# Designing a minibinder for an actinomycete (2Fe-2S)-binding protein

The surface that this binder covers is made mostly of β-strands from the two ends of the target chain, with nearby loops and a short helix at its rim. The target is a (2Fe-2S)-binding protein from Actinomycetes, and the binder is an 87-residue miniprotein. Every structure and outcome here is a computed prediction rather than a measurement.

Target sequence: MAVVAVRQPGDRVHALAEHCSHLAGPLSQGILEDGCLRCPWHGSTFRLTDGWNITGPATAPQPAFDTRITDGQVEAQLRT

Starting binder: QIKLSFGDFSFEIEIRGPGGIIIKVFIPKDDEDKIFKFPFPENYKNKKSKKKYIENILKSFKYYSKKKGKEKLYLFYKKFLLKILNQ

A model of the two together, with the target as the first chain:
Amino acid sequence: MAVVAVRQPGDRVHALAEHCSHLAGPLSQGILEDGCLRCPWHGSTFRLTDGWNITGPATAPQPAFDTRITDGQVEAQLRT
Amino acid sequence: QIKLSFGDFSFEIEIRGPGGIIIKVFIPKDDEDKIFKFPFPENYKNKKSKKKYIENILKSFKYYSKKKGKEKLYLFYKKFLLKILNQ
């Protein structure tokens, strides 16, 4: 299982499934803008906090993880 | 970019631009715990941050090496990474 994690200001970390819900594009290679991650293949965008799909062509949210930071580690659990 | 692996356990860490730090994590296929750990991405522009970053990486390796019974491999990587830190 591959995960993309993004560090934001204030030591916040958000984590989503790596492969875009459209056609499995590599989100880690995409564009980070305004708390969203844009897939580099077809431009689908997802909100970092919960994986909500903002713009298409994707039509489903990315699986998102609950995260916390403990002793220099990010602990992540898939949000259901 | 730092790539380290223990069989089917690996981290790929990629630092991209001034806008953020992106980590790509490959998790072992036996993810029974449903909770996984990876190092908090530190900015390593100075020696203090570089040391902290390597220490965080080693903590994650120790955790997973104990779960997979690969402690000898952890000791090998620890020696190697600490040598790089002290150059």

At the start, the binder's third strand makes backbone hydrogen bonds with target Val3, Ala5 and Arg7, while its fourth strand pairs with target Val74 and Ala76. Its first helix meets the target's turn around Asp71 and Gly72. Each step mutates the running best, which is initially the starting binder.

1. Can you tell whether N56I improves the binder's affinity for the target? No, predicted affinity drops. Asn56, in the binder's first helix, rests against target Gly72 and hydrogen-bonds to its backbone, while its own backbone bonds to target Gln73. The variant cannot be placed reliably on the target. Isoleucine has no polar side-chain group, so losing the bond to Gly72 is a plausible cause.

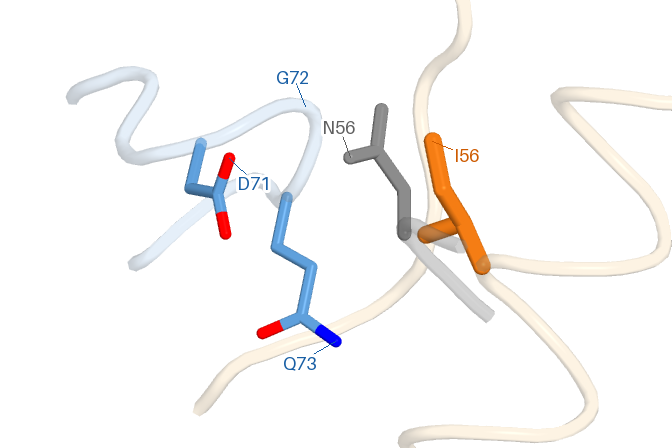
N56I beside target Asp71, Gly72 and Gln73, with the old side chain in gray, the new one in orange and target residues in blue. In every panel, a dashed line is a polar contact in that particular model; only those that persist from model to model count as bonds in the text.

2. Does the variant with I35W and K59N retain less affinity than the running best? Yes, it is predicted to retain less. Binder Ile35, in a loop, lies against target Gln77, and Lys59, in the helix, forms a salt bridge and a hydrogen bond with target Asp71. Tryptophan adds bulk and asparagine removes the charge. Either could matter, but the variant's position is too uncertain to say.

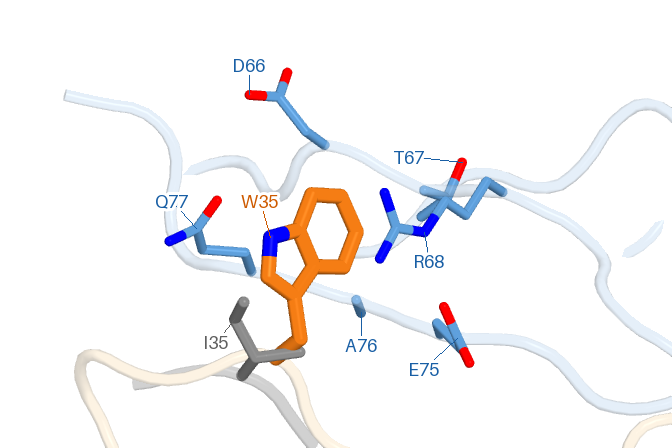
I35W with the surrounding target residues, including Glu75, Ala76 and Gln77.

3. Is the variant with N43S and K59I predicted to be the better binder? No, it is predicted to be worse. Binder loop residue Asn43 only grazes target Arg7, so suspicion falls more on position 59, where isoleucine cannot pair with the charge of target Asp71. That remains an inference, since the mutations come together and no dependable binding arrangement emerges.

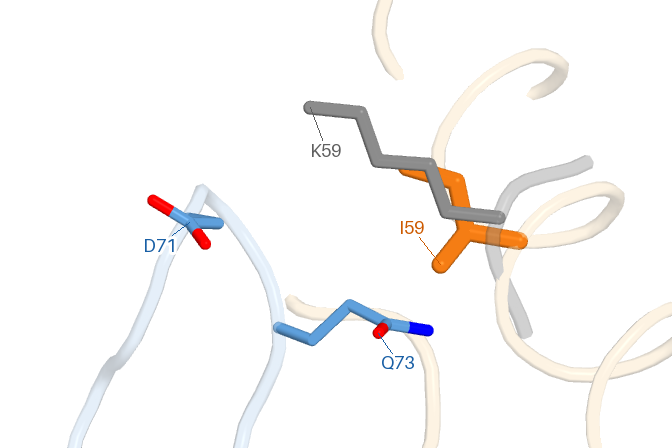
K59I beside target Asp71 and Gln73.

4. Do F40E and P41V improve affinity? No, the computed affinity falls. Binder Phe40 reaches from a loop into a patch formed by target Arg7, Asp11, Val13, Ile69, Gly72 and Val74, and Pro41 leans on Arg7. Glutamate would bring a negative charge among hydrophobic side chains and close to Asp11, while valine would loosen the loop. Both are likely costs, though the variant has no trustworthy placement.

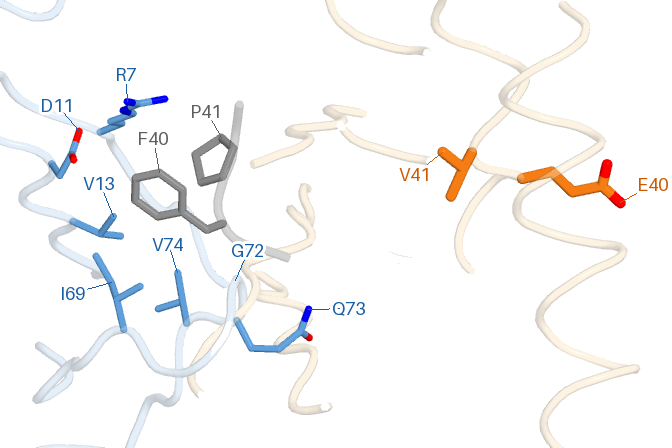
F40E and P41V laid onto the earlier design's pose, among target Arg7, Asp11, Val13, Ile69 and Val74.

5. Does the variant with V25W and P39H hold less affinity than the running best? Yes, it is expected to hold less. Binder Val25 pairs through its backbone with target Val3, while Pro39, in the fourth strand, only brushes target Gly72, Gln73 and Val74. Larger rings might disturb the strand pairing, but the new contacts cannot be read with confidence.

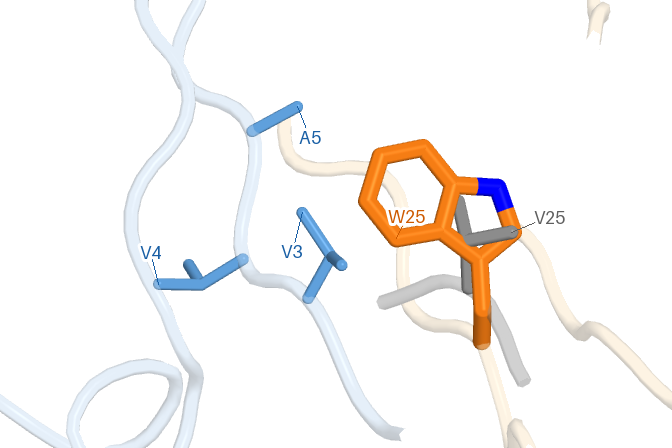
V25W laid onto the earlier design's pose, beside target Val3, Val4 and Ala5.

6. Are F26T and I27D predicted to make a better binder? No, the prediction is worse. Where the binder's third strand runs into a loop, Phe26 touches target Ala2 and Ile27 shares a backbone hydrogen bond with target Met1. Both hydrophobic side chains become polar, one of them charged. With no clear bound arrangement for the variant, the contacts do not show which change matters.

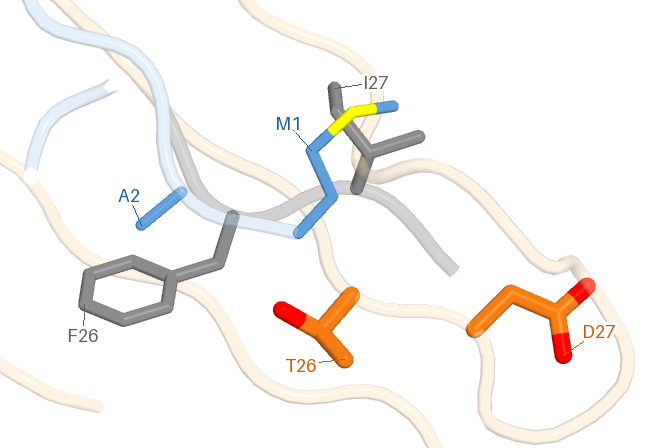
F26T and I27D laid onto the earlier design's pose, beside target Met1 and Ala2.

7. Would you expect F36L and K59D to improve affinity? No, modelled affinity drops. Binder Phe36 pairs with target Ala76 through its backbone, which leucine could also do. Aspartate at binder position 59, however, would face target Asp71 with a like charge. Repulsion is a reasonable guess, although the complex is uncertain and neither mutation is tested alone.

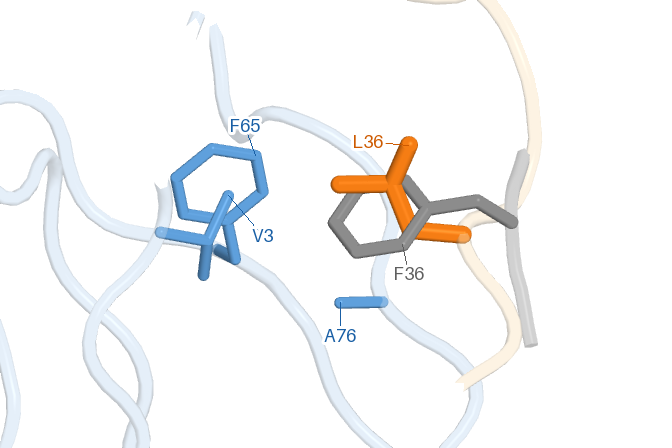
F36L beside target Val3, Phe65 and Ala76.

8. Does the variant with V25M and F38H retain less affinity than the running best? Yes, by prediction it retains less. Binder Phe38 lies across target Ala5 and Val74, bridging the target strands, and histidine offers a smaller, more polar ring. Methionine also favors strands less than the valine opposite target Val3. Either might explain why the variant finds no convincing fit.

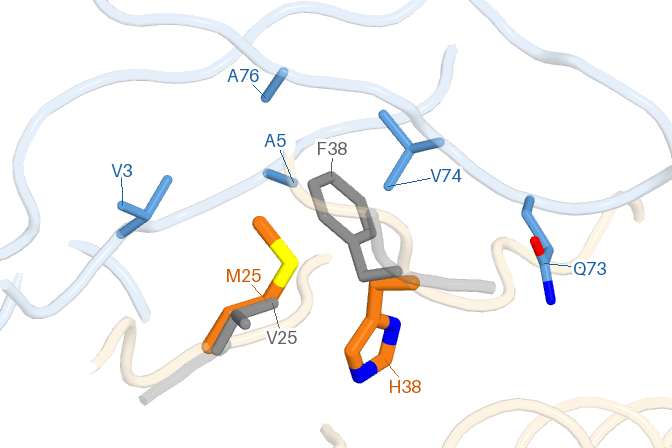
F38H and V25M near target Val3, Ala5, Val74 and Ala76.

9. Is the R16Q variant predicted to be the better binder? Yes, it is predicted to be far better. Arg16, in the binder's second strand, hydrogen-bonds to the backbone of target Ser28, Gln29 and Gly30. The shorter, neutral glutamine gives up those bonds and settles against target Leu32. This exchange does not readily explain so large a gain. R16Q is carried forward in the new running best.

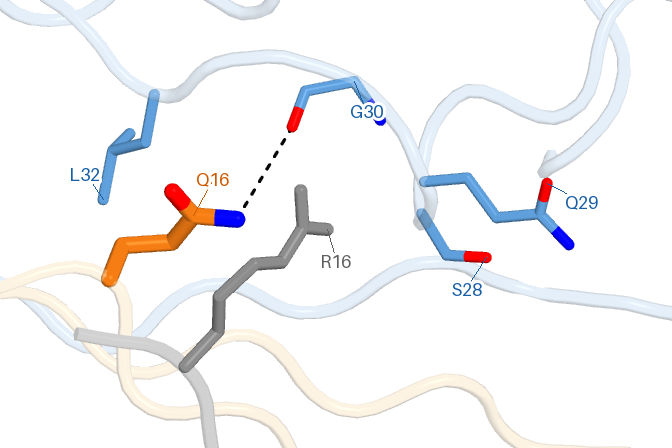
R16Q beside target Ser28, Gln29, Gly30 and Leu32.

10. Does G20R improve affinity? No, predicted affinity drops sharply. Gly20, in the binder's third strand, skims target Arg7 and Leu32, whereas arginine finds no lasting partner. Elsewhere, binder Phe40 trades target Asp11 and Ile69 for Ala5 and Val6, and binder Phe36 shifts its packing from target Met1 to Ala76. These movements suggest that replacing the tiny, flexible glycine alters how the binder sits.

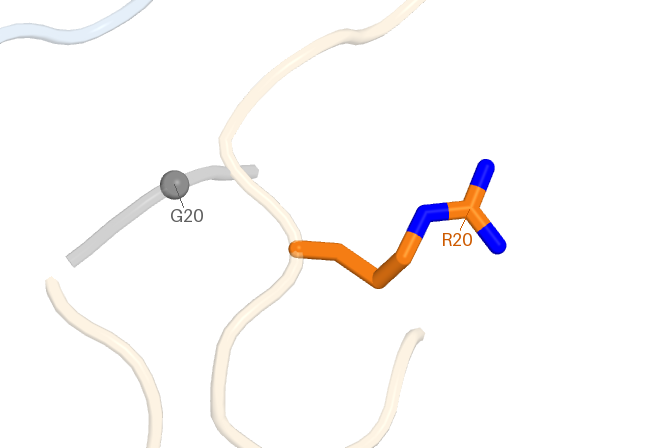
G20R with the old binder laid onto the new pose and no target residue close enough to be drawn.

11. Does the variant with G20R and F36I retain less affinity than the running best? Yes, it is predicted to retain far less. Binder Phe36 touches target Met1 and pairs with Ala76 beforehand, but the variant's contacts are unresolved. Since G20R alone causes a large predicted loss, this result says little about isoleucine at position 36.

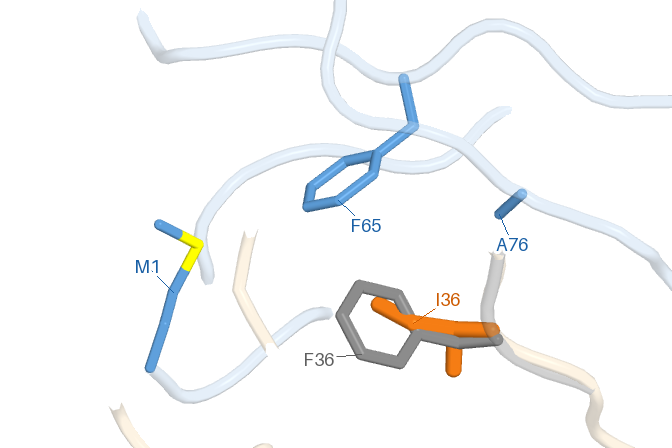
F36I beside target Met1, Phe65 and Ala76.

12. Is the variant with K24Y and E32F predicted to bind better? No, it is predicted to be far worse. Binder Lys24, in the third strand, lies against target Ser28 and forms a salt bridge with Glu18, while binder loop residue Glu32 has no consistent target contact. The variant cannot be confidently positioned. A bulky tyrosine may fit poorly, or phenylalanine may unsettle the loop.

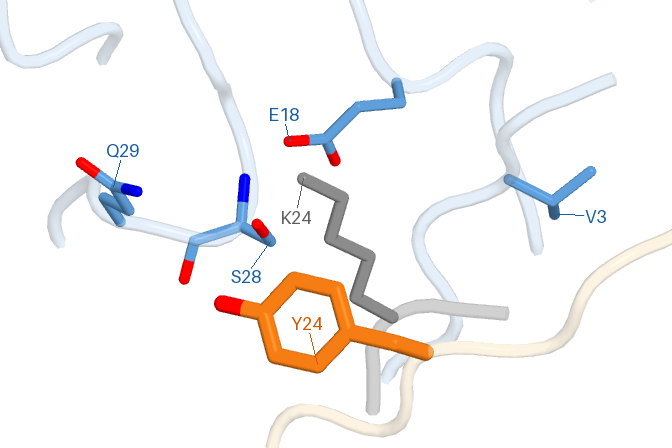
K24Y laid onto the earlier design's pose, near target Val3, Glu18, Ser28 and Gln29.

13. Can you tell whether I27P and F36I improve affinity? Yes, predicted affinity improves. Proline has no backbone NH to donate, and at binder position 27 packing against target Met1 replaces the hydrogen bond to it. Binder Ile36 keeps the backbone pairing with target Ala76 and touches Phe65 instead of Met1. A stiffer loop and a strand-favoring hydrophobic side chain may each help. Both mutations join the running best.

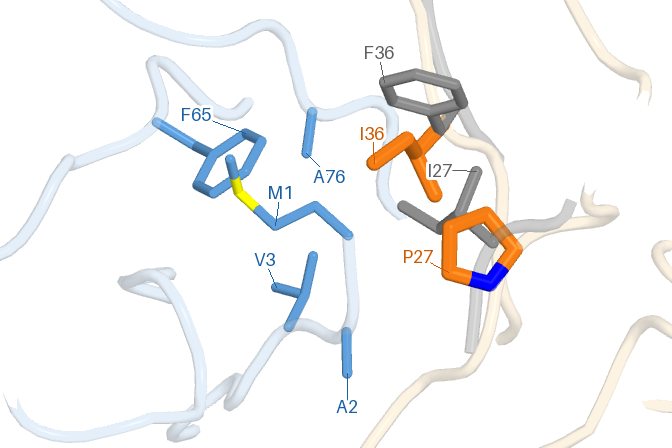
F36I and I27P near target Met1, Ala2, Val3, Phe65 and Ala76.

14. Does the variant with Q16R and G20R hold less affinity than the running best? Yes, its computed affinity is far lower. Binder Gln16 has no stable target contact by now, and arginine regains hydrogen bonds to the backbone of target Ser28 and Gly30. Binder Arg20 scarcely reaches target Leu32, while binder Ile22 and Lys59 lose their packing against target Leu32 and Asp71, respectively. Given step 10, G20R is the likelier cause.

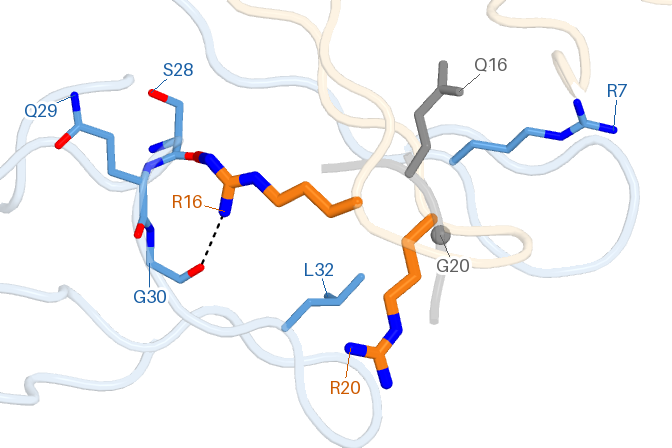
Q16R and G20R near target Arg7, Ser28, Gln29, Gly30 and Leu32.

15. Is the variant with Q16R and F26N predicted to be the better binder? Yes, it is predicted to be better. Binder Arg16 again bonds to the backbone of target Ser28 and Gly30, while Asn26 only grazes target Ala2, where phenylalanine had packed. Binder Ile22 moves from target Leu32 to Val4 and Val6, and binder Lys24 loses its salt bridge with target Glu18. Closer strand packing may contribute, but neither mutation earns the credit alone. Set beside step 9, this suggests that position 16 depends on context. Both mutations are carried forward.

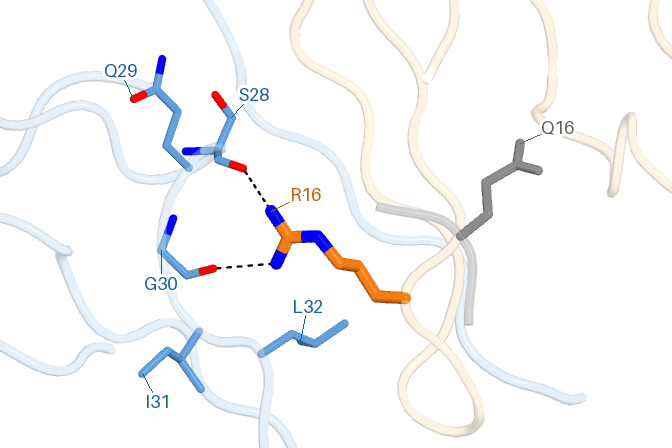
Q16R beside target Ser28, Gln29, Gly30, Ile31 and Leu32.

16. Do K24A and V25A improve affinity? No, predicted affinity drops. Binder Lys24 rests against target Glu18 and Ser28, which alanine hardly reaches. Binder Ala25 keeps the backbone bond with target Val3, and binder Ile36 and Phe38 gain contact with that valine, but Ile22 loses target Val4. Thinner side-chain packing along the third strand probably outweighs the gains.

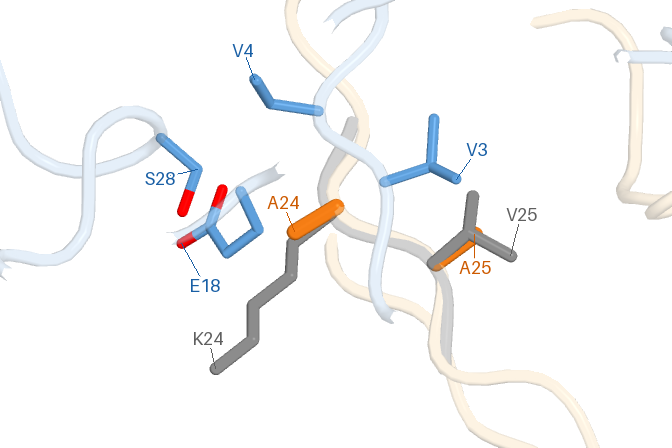
K24A and V25A beside target Val3, Val4, Glu18 and Ser28.

17. Does the variant with I21L and P41Q retain less affinity than the running best? Yes, it is predicted to retain far less. Binder Leu21 preserves isoleucine's contacts with target Arg7. Binder Gln41 keeps the backbone bond to Arg7 but loses proline's packing, while neighboring Glu42 gains a backbone bond to it. Binder Ile22 and Ile23 also lose packing along target Val4, Ala5 and Val6, which suggests that the pair loosens the strand interface.

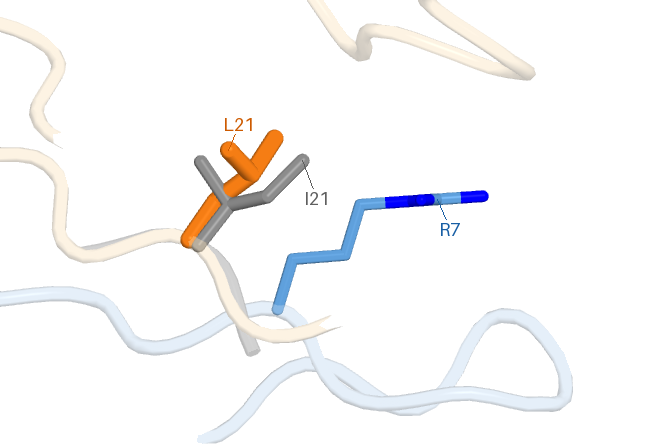
I21L beside target Arg7.

The best design overall comes from step 15 and is predicted to bind far better than the start, with a confidently modelled interface. It carries F26N, I27P and F36I, with position 16 back at arginine.

Final binder: QIKLSFGDFSFEIEIRGPGGIIIKVNPPKDDEDKIIKFPFPENYKNKKSKKKYIENILKSFKYYSKKKGKEKLYLFYKKFLLKILNQ

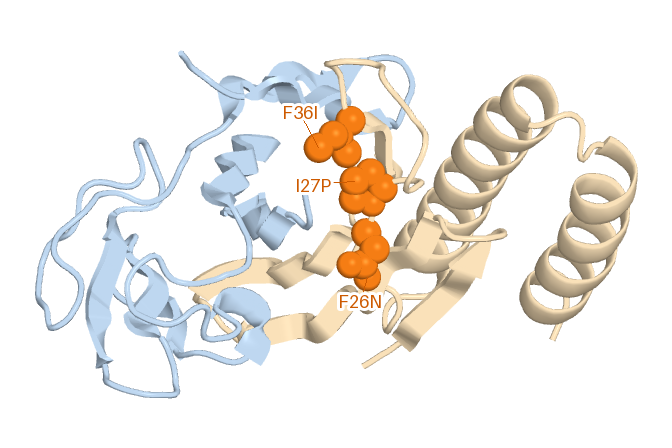
The whole final complex, with the target in pale blue, the binder in pale orange and the side chains that differ from the start as orange spheres.

The predictions favor a binder that pairs its backbone with both target strands, through binder positions 21, 23 and 25 on one side and 36, 38 and 40 on the other. Hydrophobic side chains cover this pairing: binder Ile22 on target Val4 and Val6, Ile36 on target Phe65, Phe38 on target Ala5 and Val74, and Phe40 in the patch around target Val13 and Ile69. Binder Ile21 and Pro41 lie against target Arg7, and Pro27 meets target Met1.

At the rim, the favored binder keeps polar side chains: Asn56 by target Gly72, a positive Lys59 by target Asp71, and a long Lys24 by target Glu18. Position 16 can take glutamine or arginine depending on context, and position 26 need not be aromatic. The clearest things to avoid are arginine in place of Gly20 and isoleucine in place of Asn56. Paired mutations also argue, less directly, against removing the positive charge at 59, putting polar residues at 38 or 40, and replacing Lys24, Val25 or Pro41.